Researcher: The target is large ribosomal subunit protein bL21c from Rhodymeniophycidae: MTYAVLDVSGTQIIVESGKFYDVNHLNANPGDIVHLNRVLFLKGDDNYLVGKPCINSVHVKAIILKHFNNNKVTVFKFKRKKNSRLKKGHRQKLTRIFIQDIIS

The starting nanobody, numbered sequentially along its chain, is: EVQLLESGGGEVQPGGSLRLSCAASGFTIYVFANSWYRQAPGKQREWVSTINDDGSTKYAESVKGRFTISRDNAKNTLYLQMSSLRAEDTAVYYCATRVSYYSDYEDLSRVPYWGQGTLVTVKP

Predicted starting complex, target first:
């Protein structure tokens, strides 16, 4: 099993090829192929690489799927557990990406 | 490894029906829009139908009312139910992935994954 740890938009995520992830907004259009080069760690089948801080020889090819806003919900319980009220939190701008390849 | 594998093609008489399947492996099919394309002998590959990630569907005018696109997320499989088949429907049918909300279906450079195709022949 191959996976990589990326630093994307200031957040660290563990990614595998063929999976999708929601990250902080990236300045790219849906359908674009982007190369994510802030790879901190790579685990291969029999080996691993550790970045200092990044692995220069590895990047991740991703497809931008869509942009959206994330709604945050804060729930207060009544009596304080049963008198819940839905409070809309901050809307975070997010980008959904699909990991096409981890290229080394 | 990402793969799309079509099946269900064959020979059918005019007015008949076929159901095409496209099994996806190595990725979760519903995170993309999924499309069917077809290519008749001597013609360019043309768009047939798309189902978006939210389940909304679109069809080329030439197939509206006769073809139905669907997706089974649990089986990771795309389908095309074809009815009232005509000689002009004879083609190799291709399964494809696309980004949802991308409306230029003729821009094939934006298709990251294609299936190998399955032949549909409508006999005279």

Modeller: All structures and binding outcomes here are computed rather than measured.

Researcher: How does binding shift if the binder takes on Tyr113 to Ala, in CDR3?

Modeller: It likely weakens sharply. Tyr113 rests against target Phe98 and Gln100 and hydrogen-bonds to the latter. With alanine, no reliable binding pose emerges, suggesting the ring is an important anchor.

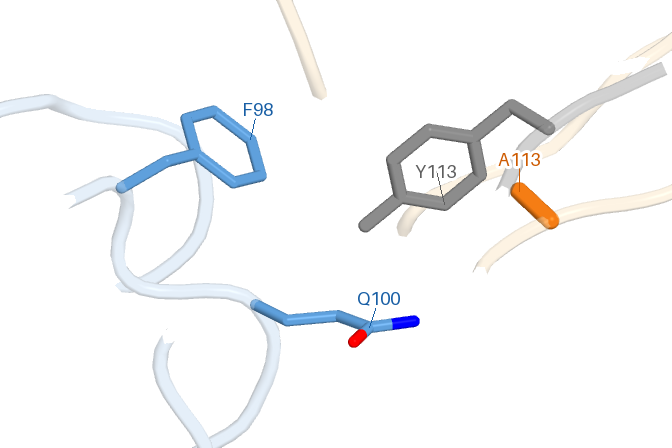
Tyr113 to Ala, with the old side chain gray, the new one orange, and target Phe98 and Gln100 blue. The close-ups each come from a single predicted structure, whose polar contacts are dashed; the text goes by what most predictions agree on, which may be fewer bonds.

Researcher: Does Arg110 to Gly, in CDR3, improve affinity?

Modeller: No, predicted affinity is about steady. Arginine forms a salt bridge with target Asp32 and a hydrogen bond to target Gly31's backbone. Glycine keeps no lasting contact, so both seem dispensable. The starting design remains the reference.

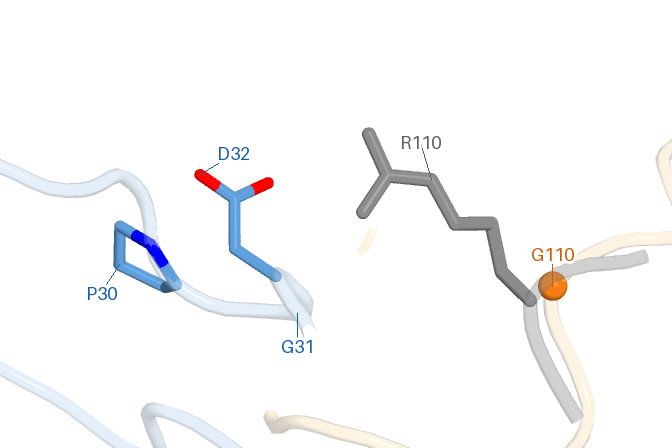
Arg110 to Gly, with target Pro30, Gly31 and Asp32.

Researcher: Does Pro112 to Val, also in CDR3, damage the interface?

Modeller: No, it likely benefits binding, and this variant becomes the reference. Proline sits against target Ile63, whereas valine only grazes target Ile63 and Gln100, and binder Phe32 loses its own Ile63 contact. These contacts don't explain the gain.

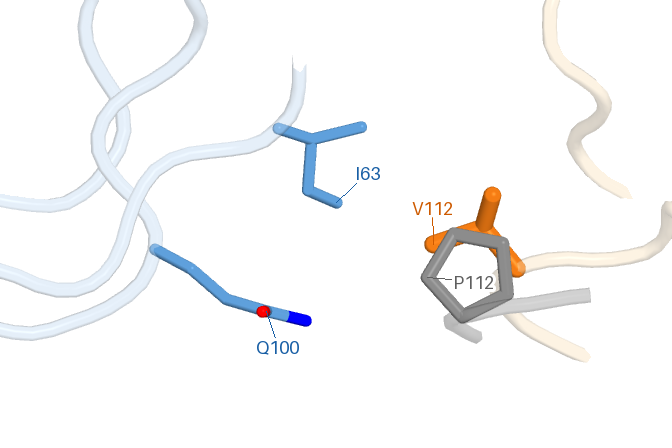
Pro112 to Val, with target Ile63 and Gln100.

Researcher: Say we change Tyr102 to Ser in CDR3. Gain, loss, or no real change?

Modeller: A predicted loss. Tyrosine lies against target Pro30 and hydrogen-bonds to its backbone. The much shorter serine has no stable contact, which may be the cost in this setting.

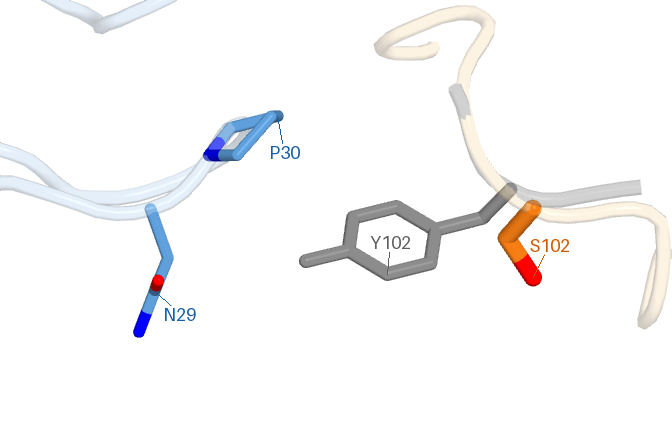
Tyr102 to Ser, with target Asn29 and Pro30.

Researcher: Is Phe27 to His, in CDR1, an upgrade over the reference?

Modeller: No, it's predicted to be a sideways move and isn't kept. Either ring meets target Phe98, and binder Tyr113 regains its hydrogen bond to target Gln100. Phenylalanine itself appears unnecessary here.

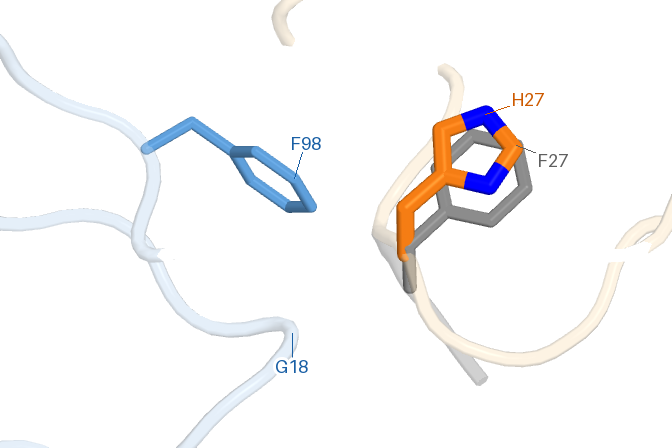
Phe27 to His, with target Gly18 and Phe98.

Researcher: Does the variant combining Gly26 to Ala in CDR1 with Tyr102 to Asn outperform the reference?

Modeller: No, it's expected to underperform. Glycine skims target Gly18, and alanine skims Ser17 too. Asparagine loses tyrosine's hold on target Pro30. That echoes the serine result, though neither substitution is isolated.

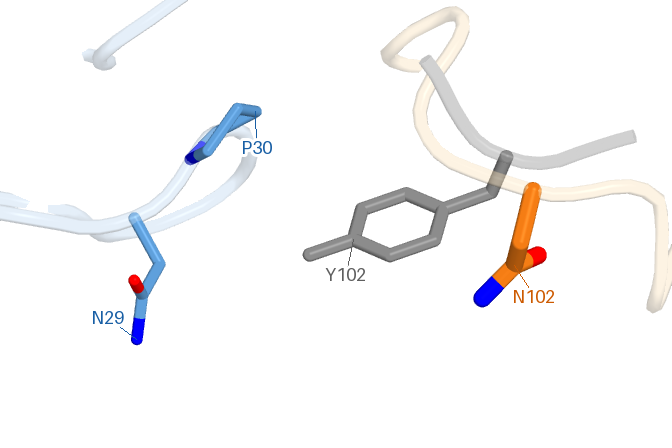
Tyr102 to Asn, with target Asn29 and Pro30.

Researcher: How does binding shift with Val99 to Met and Tyr101 to Val, both in CDR3?

Modeller: It probably weakens. Val99 nestles against target Pro30, Gly31 and Leu65, while the longer methionine meets target Gly31, Ile33 and Ile63. Position 101 touches Pro30 either way. Binder Tyr102 trades its Pro30 contacts for Gly31, and binder Asp53 loses its salt bridge to target Lys66. The interface seems to shift, and either substitution could be responsible.

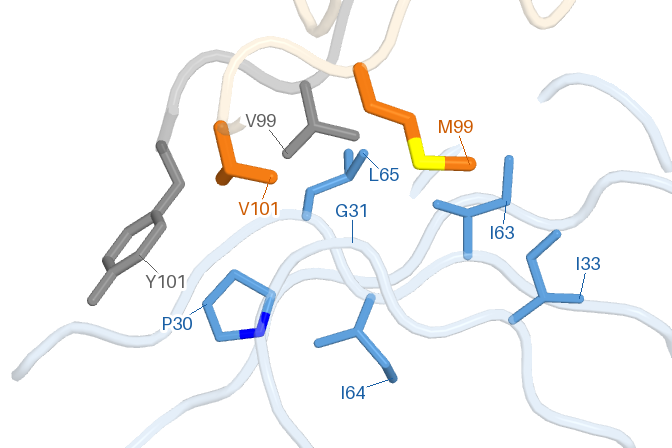
Val99 to Met and Tyr101 to Val, with target Pro30, Gly31, Ile33, Ile63 and Leu65.

Researcher: Does Asp53 to Trp, in CDR2, improve affinity?

Modeller: No, predicted affinity drops steeply. Aspartate pairs with the positive charge of target Lys66, while tryptophan leaves no dependable pose. Lost charge and added bulk may both matter.

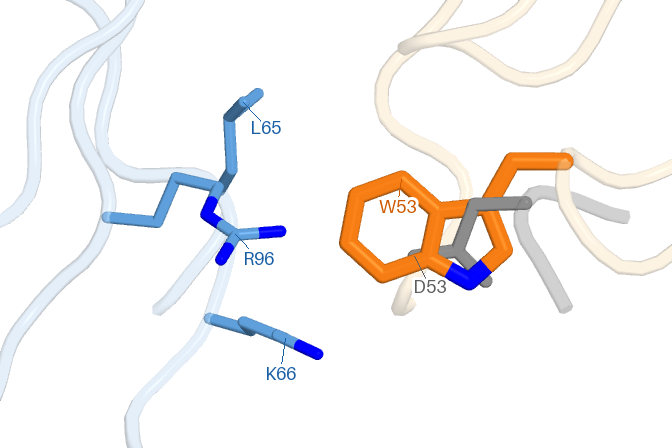
Asp53 to Trp, with target Leu65, Lys66 and Arg96.

Researcher: Does Thr28 to Trp, in CDR1, damage the interface?

Modeller: Yes, binding likely suffers. Threonine leans on target Phe20, but tryptophan merely brushes target Gly18, and binder Asp53 loses its salt bridge. The large ring may not fit beside Phe20.

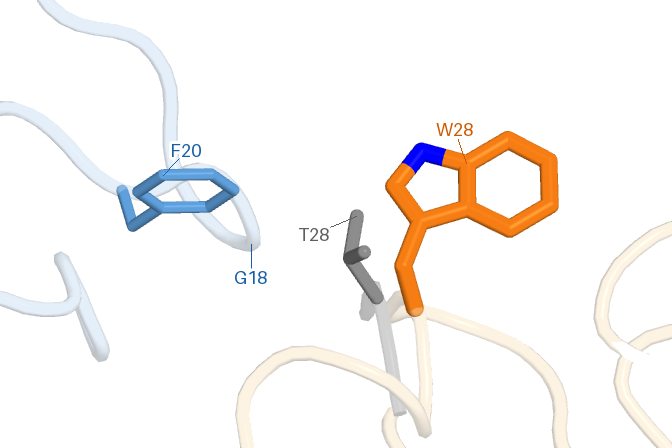
Thr28 to Trp, with target Gly18 and Phe20.

Researcher: Say we combine Thr28 to Lys with Tyr113 to Trp. Gain, loss, or no real change?

Modeller: A large predicted loss. In the reference, Thr28 contacts target Phe20, and Tyr113 lightly touches target Phe98 and Gln100. This variant can't be placed with confidence, and the two effects can't be separated.

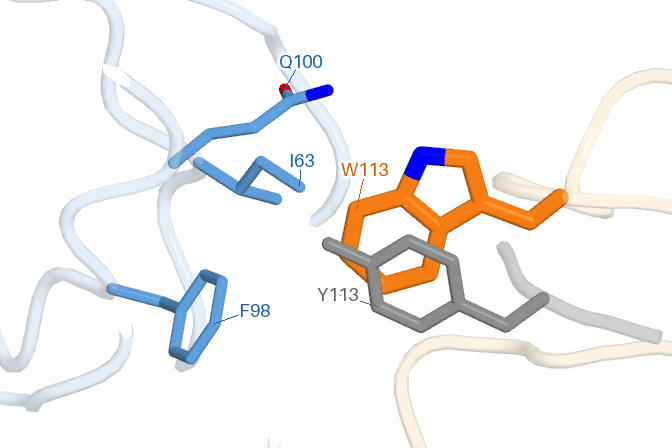
Tyr113 to Trp, with target Ile63, Phe98 and Gln100.

Researcher: Is Tyr113 to Arg an upgrade?

Modeller: No, it's a major predicted downgrade. Tyrosine's light touch on target Phe98 and Gln100 gives way to no persistent contact. A flexible, charged side chain seems a poor replacement for the ring, though such light contacts hardly explain the size of the drop.

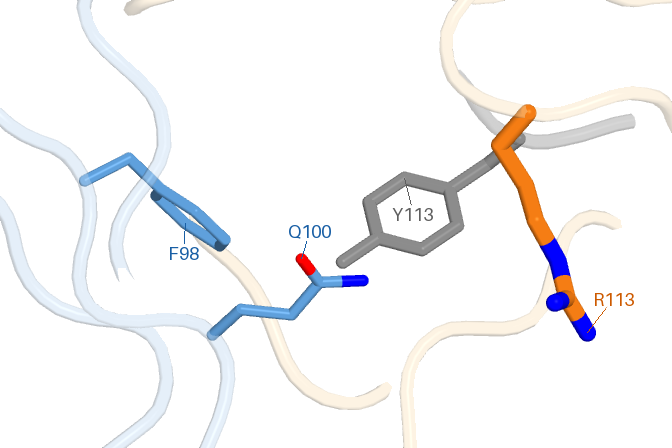
Tyr113 to Arg, with target Phe98 and Gln100.

Researcher: Does the Val99 to Tyr variant outperform the reference?

Modeller: No, it's expected to underperform badly. Valine fits against target Pro30, Gly31 and Leu65, while tyrosine yields no trustworthy pose. The space probably suits a compact side chain.

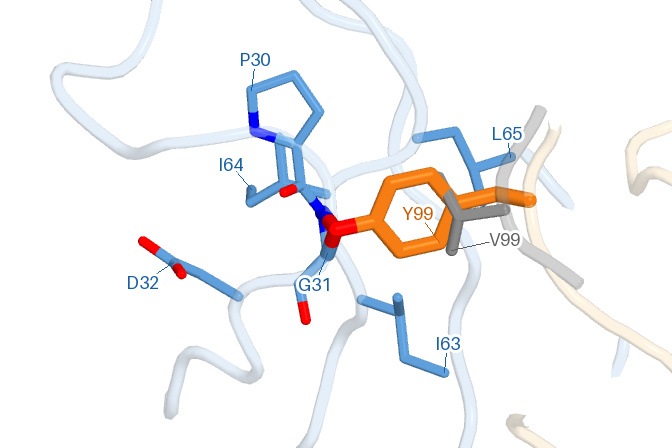
Val99 to Tyr, with target Pro30, Gly31, Ile63 and Leu65.

Researcher: How does binding shift with Phe27 to Leu and Tyr102 to Glu?

Modeller: It probably strengthens, and both substitutions enter the reference. Leucine preserves the nonpolar contact with target Phe98, while glutamate gives up tyrosine's contacts with target Pro30. Binder Tyr101 also leaves Pro30, and binder Arg110 settles against target Gly31. Neither substitution can be credited alone, and the contacts don't clearly explain the gain, but Tyr102 is evidently replaceable in this combination.

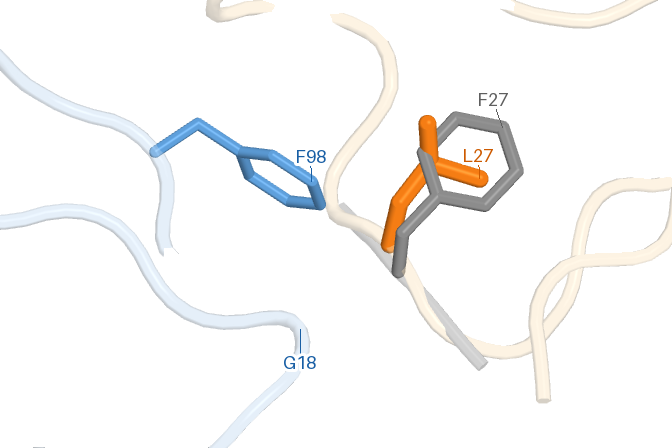
Phe27 to Leu, with target Gly18 and Phe98.

Researcher: Does Thr28 to Pro improve affinity?

Modeller: Yes, predicted affinity improves, making this the reference. Proline keeps threonine's contact with target Phe20 and adds target Phe98, while binder Tyr30 now reaches Phe20 too. Its small nonpolar ring plausibly suits these aromatics and may steady CDR1.

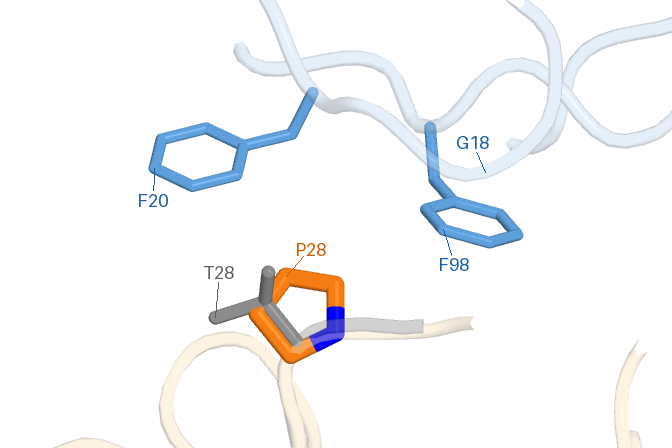
Thr28 to Pro, with target Gly18, Phe20 and Phe98.

Researcher: Does Gly26 to Leu damage the interface?

Modeller: Yes, binding likely suffers. Both residues only graze target Gly18 and Phe98, so contacts offer no explanation. The loop may need glycine's backbone freedom.

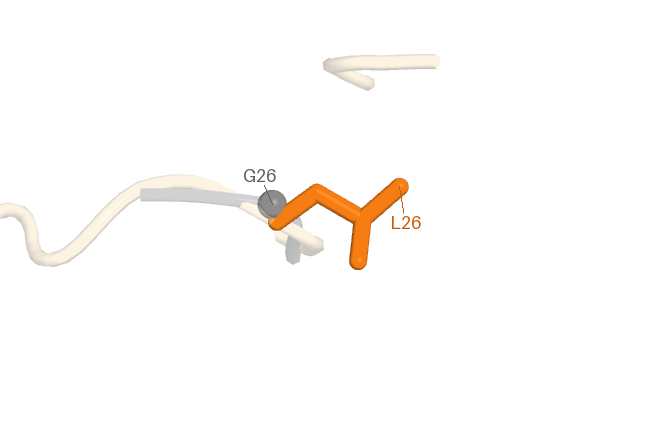
Gly26 to Leu, with no target residue near enough to draw.

Researcher: Say we change Val112 to Leu. Gain, loss, or no real change?

Modeller: No real change is predicted, so valine stays. Both rest on target Ile63, although binder Tyr113 loses contact with target Phe98. A slightly larger aliphatic side chain seems tolerated.

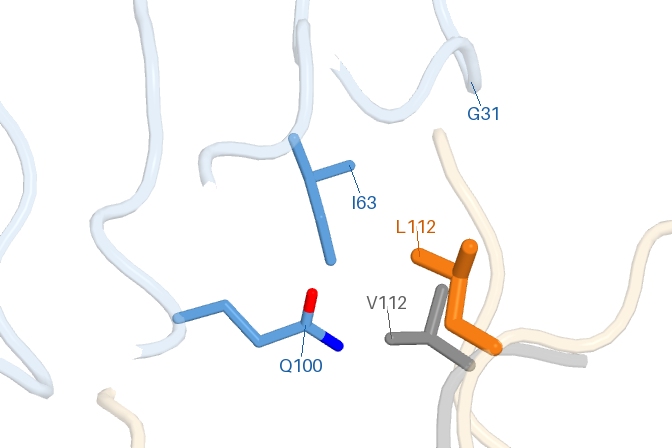
Val112 to Leu, with target Gly31, Ile63 and Gln100.

Researcher: Is the binder's Val31 to Leu, in CDR1, an upgrade?

Modeller: No, it's a severe predicted downgrade. Valine touches target Phe20 and Leu65, but leucine keeps only Phe20. Binder Pro28 and Tyr30 both lose Phe20, and binder Asp53 loses its salt bridge. The extra length may push neighbouring residues off the target.

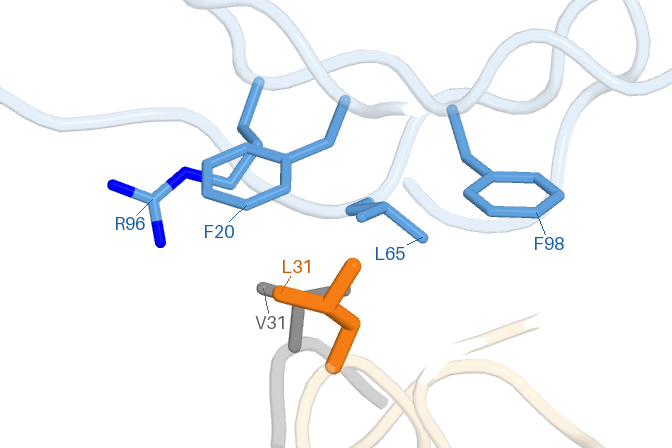
Val31 to Leu, with target Phe20, Leu65, Arg96 and Phe98.

Researcher: Does the Val112 to Glu variant outperform the reference?

Modeller: No, it's expected to fall far short. Valine lies against target Ile63, whereas glutamate gives no convincing pose, perhaps because burying a charge against that nonpolar side chain is costly.

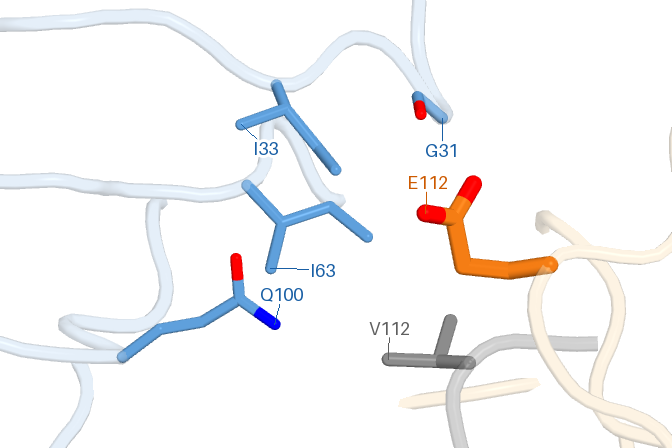
Val112 to Glu, with target Gly31, Ile33, Ile63 and Gln100.

Researcher: How does binding shift with Gly26 to Ala and Phe32 to Ile, both in CDR1?

Modeller: It likely weakens greatly. Gly26 brushes target Gly18 and Phe98, and Phe32 spans target Leu65 and Phe98. The variant has no reliable pose. Losing the aromatic ring may matter, but so may losing glycine.

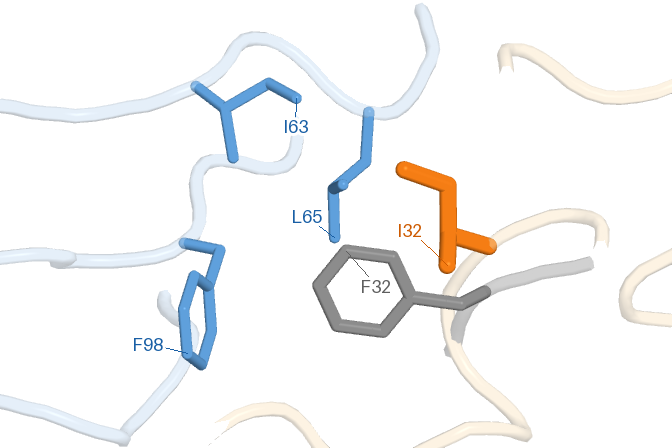
Phe32 to Ile, with target Ile63, Leu65 and Phe98.

Researcher: Which design is best overall?

Modeller: The one carrying Phe27 to Leu, Thr28 to Pro, Tyr102 to Glu and Pro112 to Val. It is predicted to bind far better than the start, with a confidently modelled interface. Its sequence is: EVQLLESGGGEVQPGGSLRLSCAASGLPIYVFANSWYRQAPGKQREWVSTINDDGSTKYAESVKGRFTISRDNAKNTLYLQMSSLRAEDTAVYYCATRVSYESDYEDLSRVVYWGQGTLVTVKP

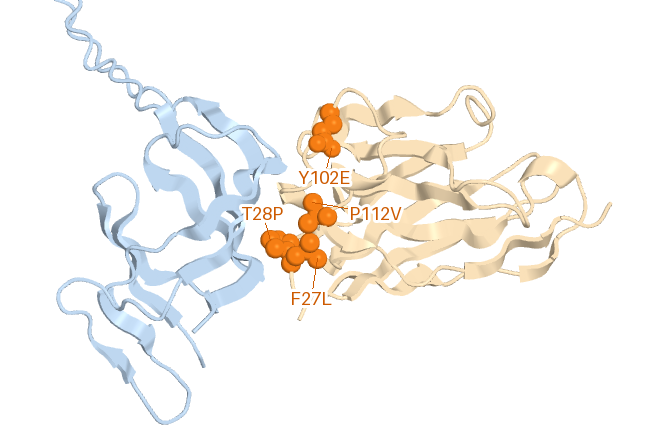
The final complex, with the target pale blue, the binder pale orange, and side chains that differ from the start as orange spheres.

Researcher: What does this target want from a binder?

Modeller: The predictions favor closely fitted nonpolar contact with the target's strand residues Phe20, Ile63, Leu65 and Phe98. In the binder's CDR1, Leu27 meets Phe98, Pro28 spans both phenylalanines, Tyr30 meets Phe20, compact Val31 spans Phe20 and Leu65, and aromatic Phe32 spans Leu65 and Phe98.

In CDR3, they favor a small valine at 99, valine or leucine at 112 against target Ile63, and tyrosine at 113, which touches target Phe98 and hydrogen-bonds to target Gln100. They also favor keeping binder Gly26, and binder Asp53 as a negative partner for target Lys66. Binder positions 27 and 110 look more tolerant, while replacing Tyr102 comes out ahead only as glutamate alongside Leu27.

The predictions argue against bulky side chains at binder positions 26, 28, 31, 53 and 99, a negative charge at 112, and giving up Tyr113.